# Side chains at a minibinder interface with a luciferase-like domain

The target, a luciferase-like domain-containing protein: MDSPGLPKPAQSKVPVLIGGQGATRTPRLAARYADEFNMPFASPEDSERQFGRVREAAEAIGRKGDDLVYSNALVVCVGKDDAEVARRAAAIGREVAELKENGLAGSPAEVVEKIGRYAEAGASRLYLQMLDLNDLDHLELISSQVQAQLG

The starting binder, 80 residues long: DEVTHLMPFIFLASSAADAEEQSRAMAPYSVVVDRTGGKDELTAMFRRPSGRVTVVPADDLDRVRELAEQVEAEIAAARQ

The site centred on two target strands. Binder loop residues 7–12 ran along the one containing Leu17 and Gly19, while the binder's second strand paired with the one containing Leu126 and Leu128. Target helices bordered both.

Each step tested binder substitutions on the best design so far, the incumbent. All structures and outcomes were computed, by predicting each complex and scoring its interface, and none was measured.

## The N-terminal loop and its surroundings

Step 1 was Met7→Trp/Glu21→Ala/Ala25→Leu. Met7 had packed against target Pro15 and Leu17, Ala25 had rested on target Phe41, and Glu21 had grazed that ring. The variant was inferior by the score. Ala21 reached target Pro40 and Leu25 target Asn38 and Ala73, but Trp7 made only glancing contacts. Binder Pro8 and Ile10 each lost a backbone hydrogen bond, suggesting that the added bulk displaced the loop.

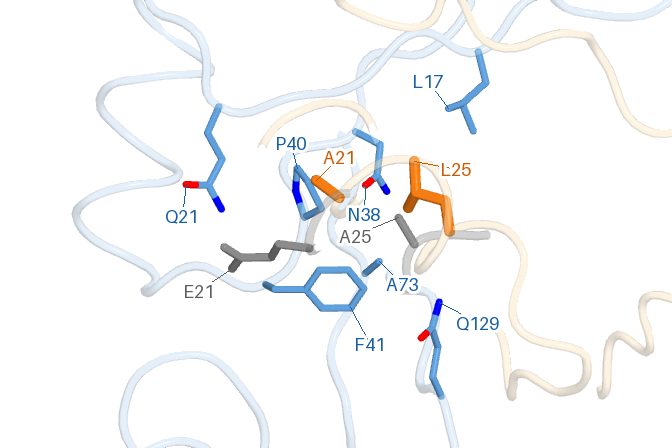
Ala25→Leu and Glu21→Ala near target Asn38, Pro40, Phe41 and Ala73, with old side chains gray, new ones orange and target residues blue. Only one of the repeated predictions is pictured each time, with dashes for its possible hydrogen bonds; a bond that most other predictions lack is treated as absent in the text.

Step 2 tried Phe11→Leu/Val32→Leu/Asp40→Met. Phe11 had covered target Leu17, Gly19, Asn38 and Pro40; Val32 had touched target Arg125 and Tyr127, and Asp40 target Leu150. The model rated this variant far less likely to bind and could not place it reliably. Leucine may have been a poor replacement for a broad ring, though either companion could have been responsible.

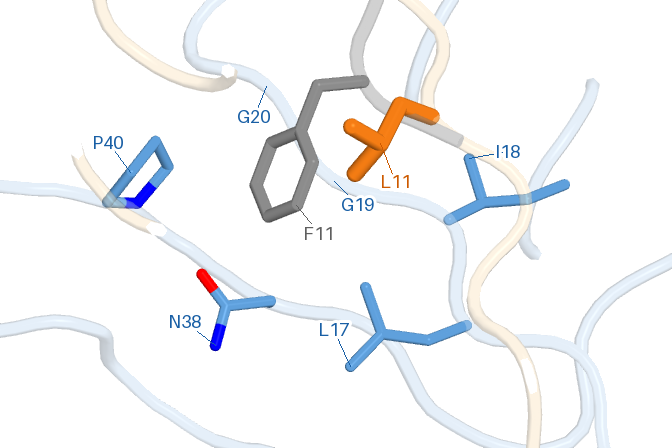
Phe11→Leu, overlaid on the incumbent's pose, beside target Leu17, Gly19, Asn38 and Pro40.

In step 3, Leu6→Trp/Ala25→Leu/Arg35→Asn, the old residues had met target Val14, Phe41 and Ser124, respectively, with Arg35 also making a backbone hydrogen bond. The set was predicted to be strongly deleterious. No dependable pose emerged, so the cause remained open.

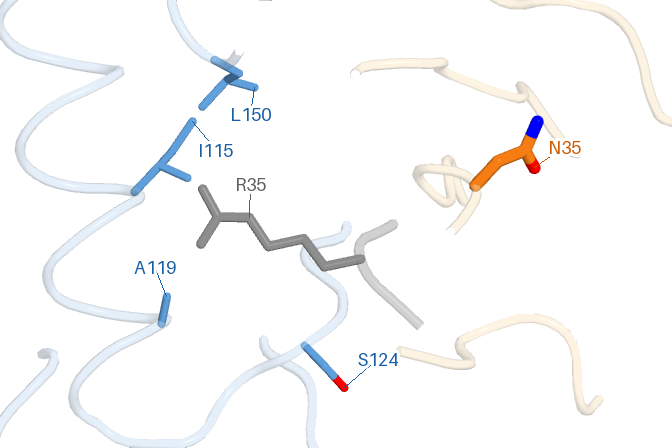
Arg35→Asn, overlaid on the incumbent's pose, near target Ile115, Ser124 and Leu150.

Step 4 introduced Leu12→Pro/Met45→Phe. Leu12 had contacted target Ile18, Thr26 and Leu29 and shared a backbone hydrogen bond with target Gly19; Met45 had lain against target Tyr127. The pair was superior by the score and was carried forward. Pro12, which has no amide hydrogen to donate, lost the bond but still touched target Ile18 and Leu29. Phe45 kept its predecessor's partner, and binder Pro8 and Phe11 gained target Val16 and Gly20. A stiffer loop, aromatic packing or both plausibly helped.

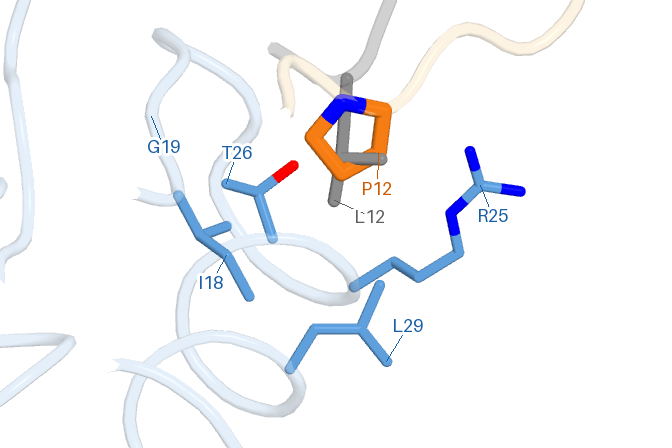
Leu12→Pro among target Ile18, Gly19, Thr26 and Leu29.

## The central strand and its flanking loops

Step 5 was Ala27→Leu/Arg35→Gln/Phe45→Glu, at positions that had touched target Gln129, Ser124 and Tyr127, respectively. By the model, binding became much less likely. Leu27 added target Leu131 and Leu133, Gln35 kept the backbone bond, and Glu45 formed a salt bridge with target Arg125. However, the pose shifted and binder Pro8 lost its hold on target residues 14–17. The new ion pair apparently could not make up for the lost packing.

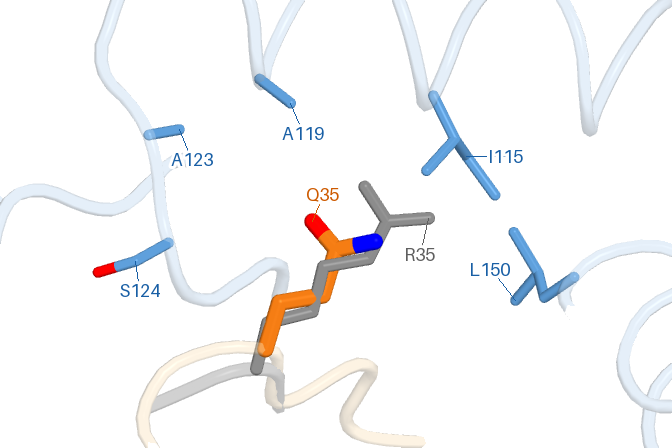
Arg35→Gln near target Ile115, Ala119 and Ser124.

Step 6 combined Pro12→Leu/Ala13→Gly/Tyr29→Met. Pro12 had packed on target Ile18 and Leu29, Ala13 had made a backbone hydrogen bond to target Arg25, and Tyr29 had covered target Met130 and Leu133. The result was far inferior by the score. Met29 touched target Leu133 and Leu139, but Leu12 and Gly13 scarcely reached the target, and binder Pro8 and Ile10 each lost a backbone bond. Since leucine had fitted in the starting design, flexibility from the adjacent glycine was one possible explanation.

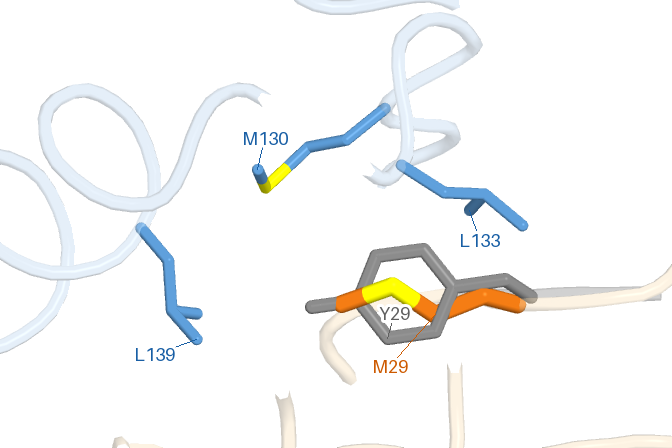
Tyr29→Met beside target Met130, Leu133 and Leu139.

Step 7 tested Ala25→Ile/Val32→Ala. In the incumbent, Ala25 sat against target Pro40 and Phe41 with a backbone bond to target Gln129, while Val32 bridged target Arg125 and Tyr127. These substitutions were predicted to be highly deleterious, and the binder's placement was uncertain. Isoleucine may have crowded one spot while alanine underfilled the other.

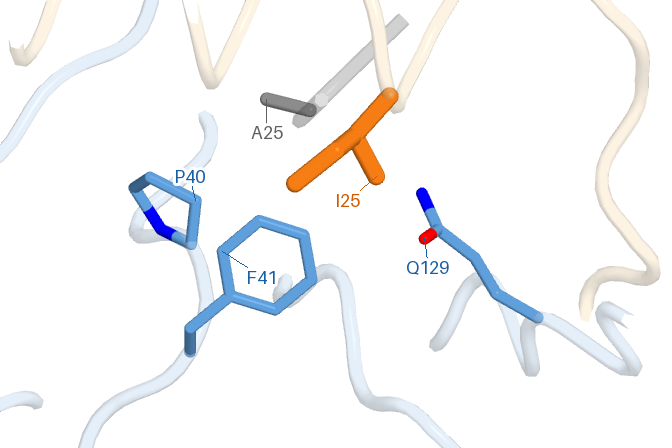
Ala25→Ile, overlaid on the incumbent's pose, by target Pro40, Phe41 and Gln129.

Step 8 made Leu6→Met/Phe11→Ser/Tyr29→Trp. Leu6 had touched target Val14, Phe11 a patch running from target Leu17 to Pro40, and Tyr29 target Met130 and Leu133. The variant was much less likely to bind, by the model. Trp29 kept both partners and Met6 moved to target Pro15, but Ser11 only brushed the surface, and binder Met7 and Pro8 let go of target Leu17. A small polar side chain probably could not seat the loop as the ring had.

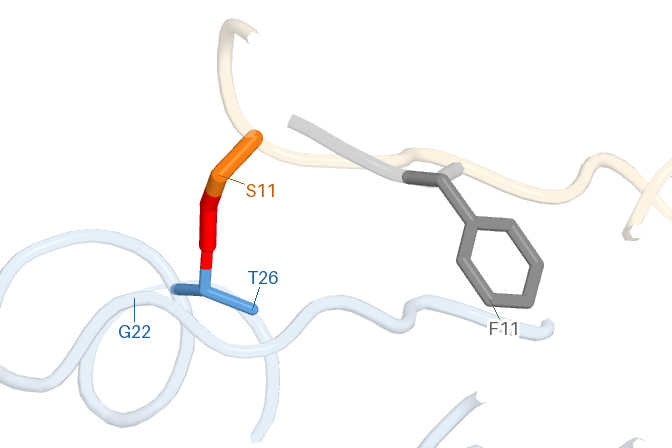
Phe11→Ser near target Gly22 and Thr26, with the old binder overlaid on the new pose.

## The edges of the site and the second helix

Step 9, Leu6→Met/Asp40→Gln, replaced the binder's contacts with target Val14 and Leu150. It proved markedly inferior by the score. Both new residues kept those partners, yet binder Pro8 lost its backbone bond, and Met7 and Phe9 lost packing. The local contacts did not explain why the loop loosened.

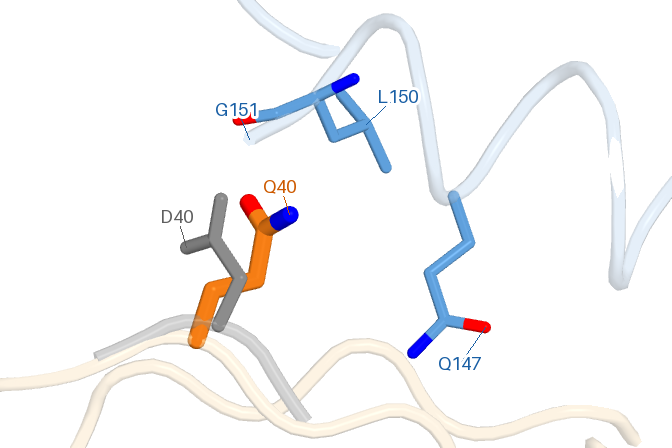
Asp40→Gln beside target Gln147, Leu150 and Gly151.

Step 10 was Ala13→Asp/Ala25→Met/Asp34→Tyr. Ala13 had bonded to target Arg25, Ala25 had packed against target Pro40 and Phe41, and Asp34 had formed a salt bridge with target Arg125. The combination was predicted to be severely deleterious and yielded no trustworthy pose. Tyrosine cannot form that ion pair, and position 25 had again been enlarged; either could have mattered.

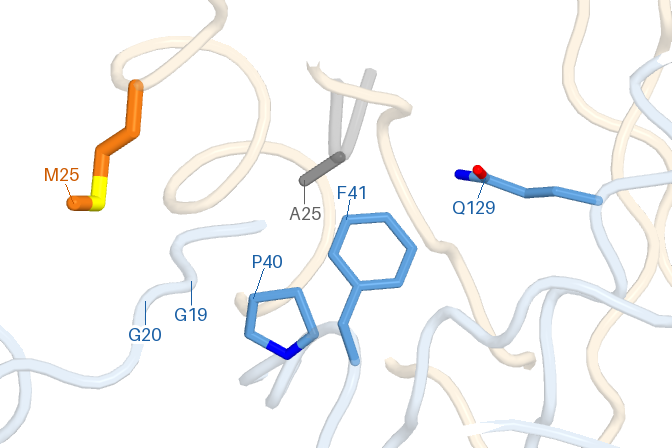
Ala25→Met, overlaid on the incumbent's pose, near target Pro40, Phe41 and Gln129.

Step 11 examined His5→Glu/Glu74→Gln. His5 had only skimmed target Pro15, and Glu74 had no persistent target contact. The model judged binding far less likely. Neither new residue engaged the target steadily, while binder Pro8 lost target Val16 and Phe9 lost target Tyr127. These small changes offered little explanation for so large a drop.

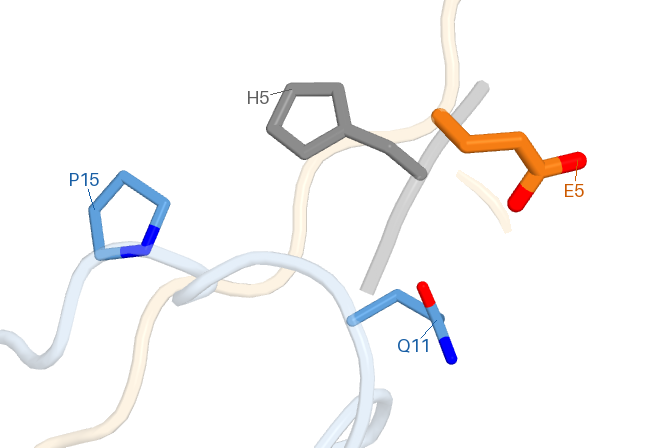
His5→Glu near target Gln11 and Pro15.

Step 12 paired Arg35→Val/Asp59→Ala. Arg35 had packed and backbone-bonded with target Ser124, and Asp59 had grazed target Ser143. The variant was far inferior by the score. Val35 kept the bond and added target Ile115 and Leu126, while Ala59 made no steady contact. Binder Asp34 lost its packing on target Arg125, which may have offset the gains, but the contacts gave no clear cause.

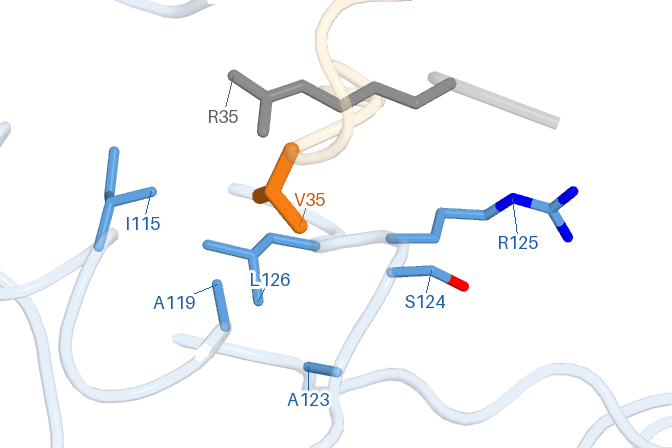
Arg35→Val among target Ile115, Ser124 and Leu126, with the old binder overlaid on the new pose.

Step 13 applied Arg35→Tyr/Ala58→Ser/Val64→Phe. Arg35 had adjoined target Ser124, Ala58 had lightly touched target Ser143, and Val64 had packed on target Leu139. The predicted effect was strongly deleterious, with no well-defined complex. The two new rings may have been difficult to accommodate.

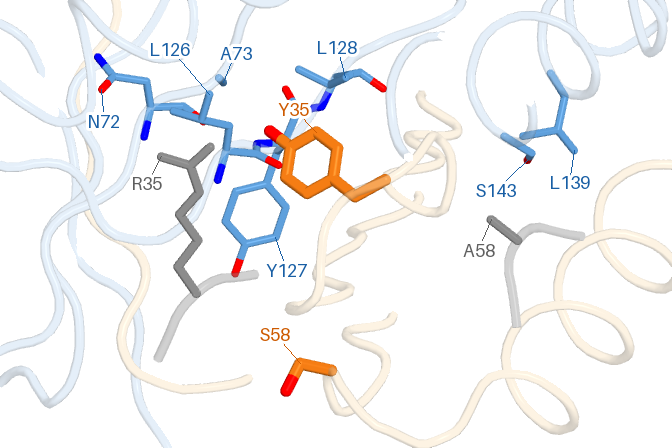
Arg35→Tyr and Ala58→Ser, overlaid on the incumbent's pose, with target Leu126, Leu128, Leu139 and Ser143.

Step 14 was Arg35→Thr/Asp40→Phe, at the contacts with target Ser124 and Leu150. By the model, this variant was much less likely to bind, and its pose was unresolved. Small, large, polar and nonpolar replacements of Arg35 had now all appeared in poor variants. That suggested a role for arginine itself, although it was never changed alone.

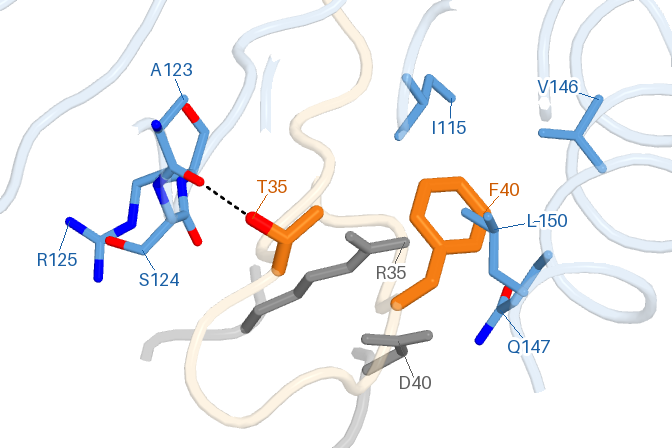
Arg35→Thr and Asp40→Phe near target Ser124, Gln147 and Leu150.

## The surface around target Tyr127

Step 15 tried Ser30→Met/Ala58→Phe. Ser30 had lain against target Tyr127, and Ala58 at the edge of target Ser143. The pair was inferior by the score. Met30 spread across target Tyr127, Leu128 and Gln129, and Phe58 across target Leu139, Ile142 and Ser143. The extra contact did not account for the decline, though larger side chains may have strained the fit.

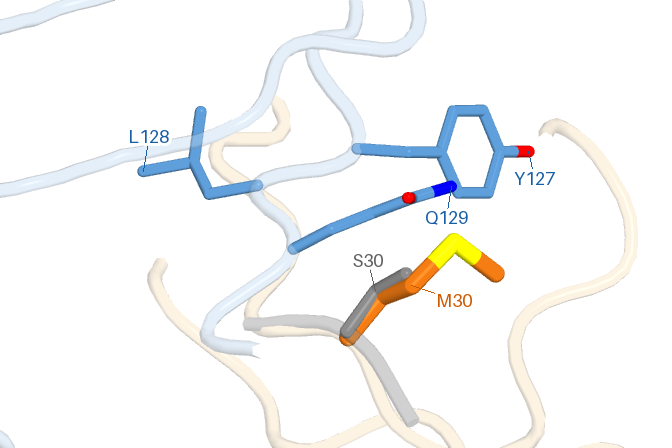
Ser30→Met against target Tyr127, Leu128 and Gln129.

Step 16 introduced Leu6→Pro/Met26→Phe/Asp40→Val. Leu6 had touched target Val14 and Asp40 target Leu150, whereas Met26 had no stable target partner. The set was predicted to be beneficial and became the incumbent. Pro6 and Val40 kept the old partners, Phe26 packed on target Ala73 and Tyr127, and binder Ala27 gained a backbone bond to target Gln129. Binder Phe9 and Phe11 gave up some packing. The new ring may have filled unused space, and compact, nonpolar valine may have suited the target leucine, but their contributions could not be separated from proline's.

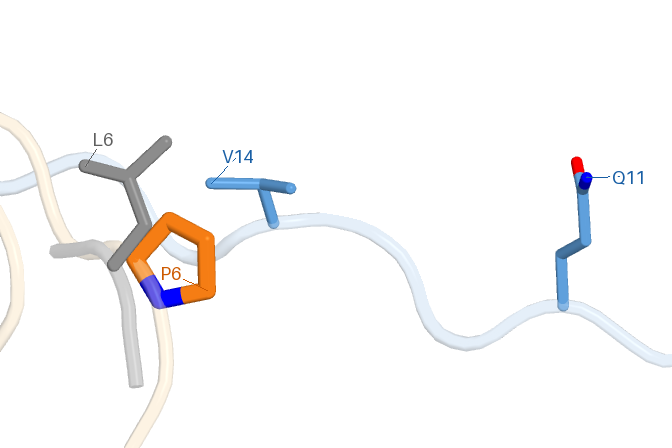
Leu6→Pro near target Gln11 and Val14.

Step 17 was Ile10→Ala/Ser30→Leu/Val33→Leu. Ile10 had backbone-bonded to target Leu17 and Gly19, and Ser30 had touched target Tyr127 and hydrogen-bonded to target Gln129. Val33 had paired with target Leu126 and packed on target Leu128 and Leu150. The variant was greatly inferior by the score. The pose shifted: Ala10 lost steady contact, Leu30 lacked the side-chain hydrogen bond, and Leu33 exchanged target Leu128 for Ile115. Isoleucine and valine favor extended backbones, so removing both may have weakened the pairing.

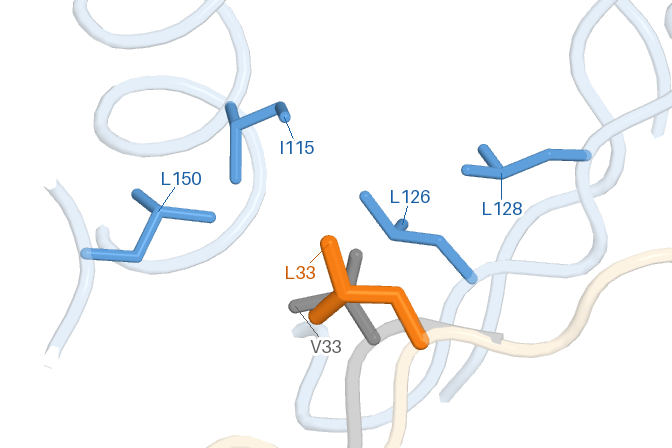
Val33→Leu among target Ile115, Leu126, Leu128 and Leu150.

## The whole interface

The best design came from step 16 and carried Leu6→Pro/Leu12→Pro/Met26→Phe/Asp40→Val/Met45→Phe. It was far superior to the start by the score, with a confidently predicted interface.

Its sequence: DEVTHPMPFIFPASSAADAEEQSRAFAPYSVVVDRTGGKVELTAFFRRPSGRVTVVPADDLDRVRELAEQVEAEIAAARQ

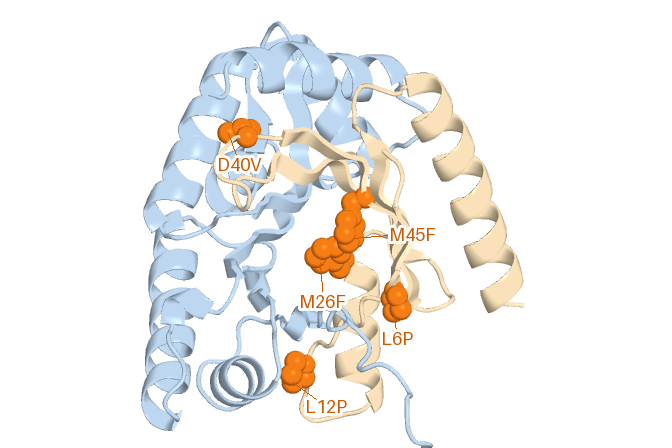
The final complex, with the target pale blue, the binder pale orange and side chains that differ from the start as orange spheres.

The predictions favored preserving two runs of backbone hydrogen bonds: binder Pro8 and Ile10 with target Leu17 and Gly19, and binder Val31, Val33 and Arg35 with target Leu128, Leu126 and Ser124. Around these, they favored prolines at binder positions 6 and 12, β-branched residues at 10, 32, 33 and 40, and aromatic rings at 11 and 29. Phenylalanines at 26 and 45 suited target Tyr127. The polar residues to retain were binder Ser30, facing target Gln129, Asp34, paired with target Arg125, and Arg35.

The predictions disfavored enlarging binder Ala25 or Ser30, shrinking Phe11, placing an acid at position 45, and adding contacts at the expense of the loop's backbone pairing. Because every step changed several residues, these preferences remained inferences from combinations.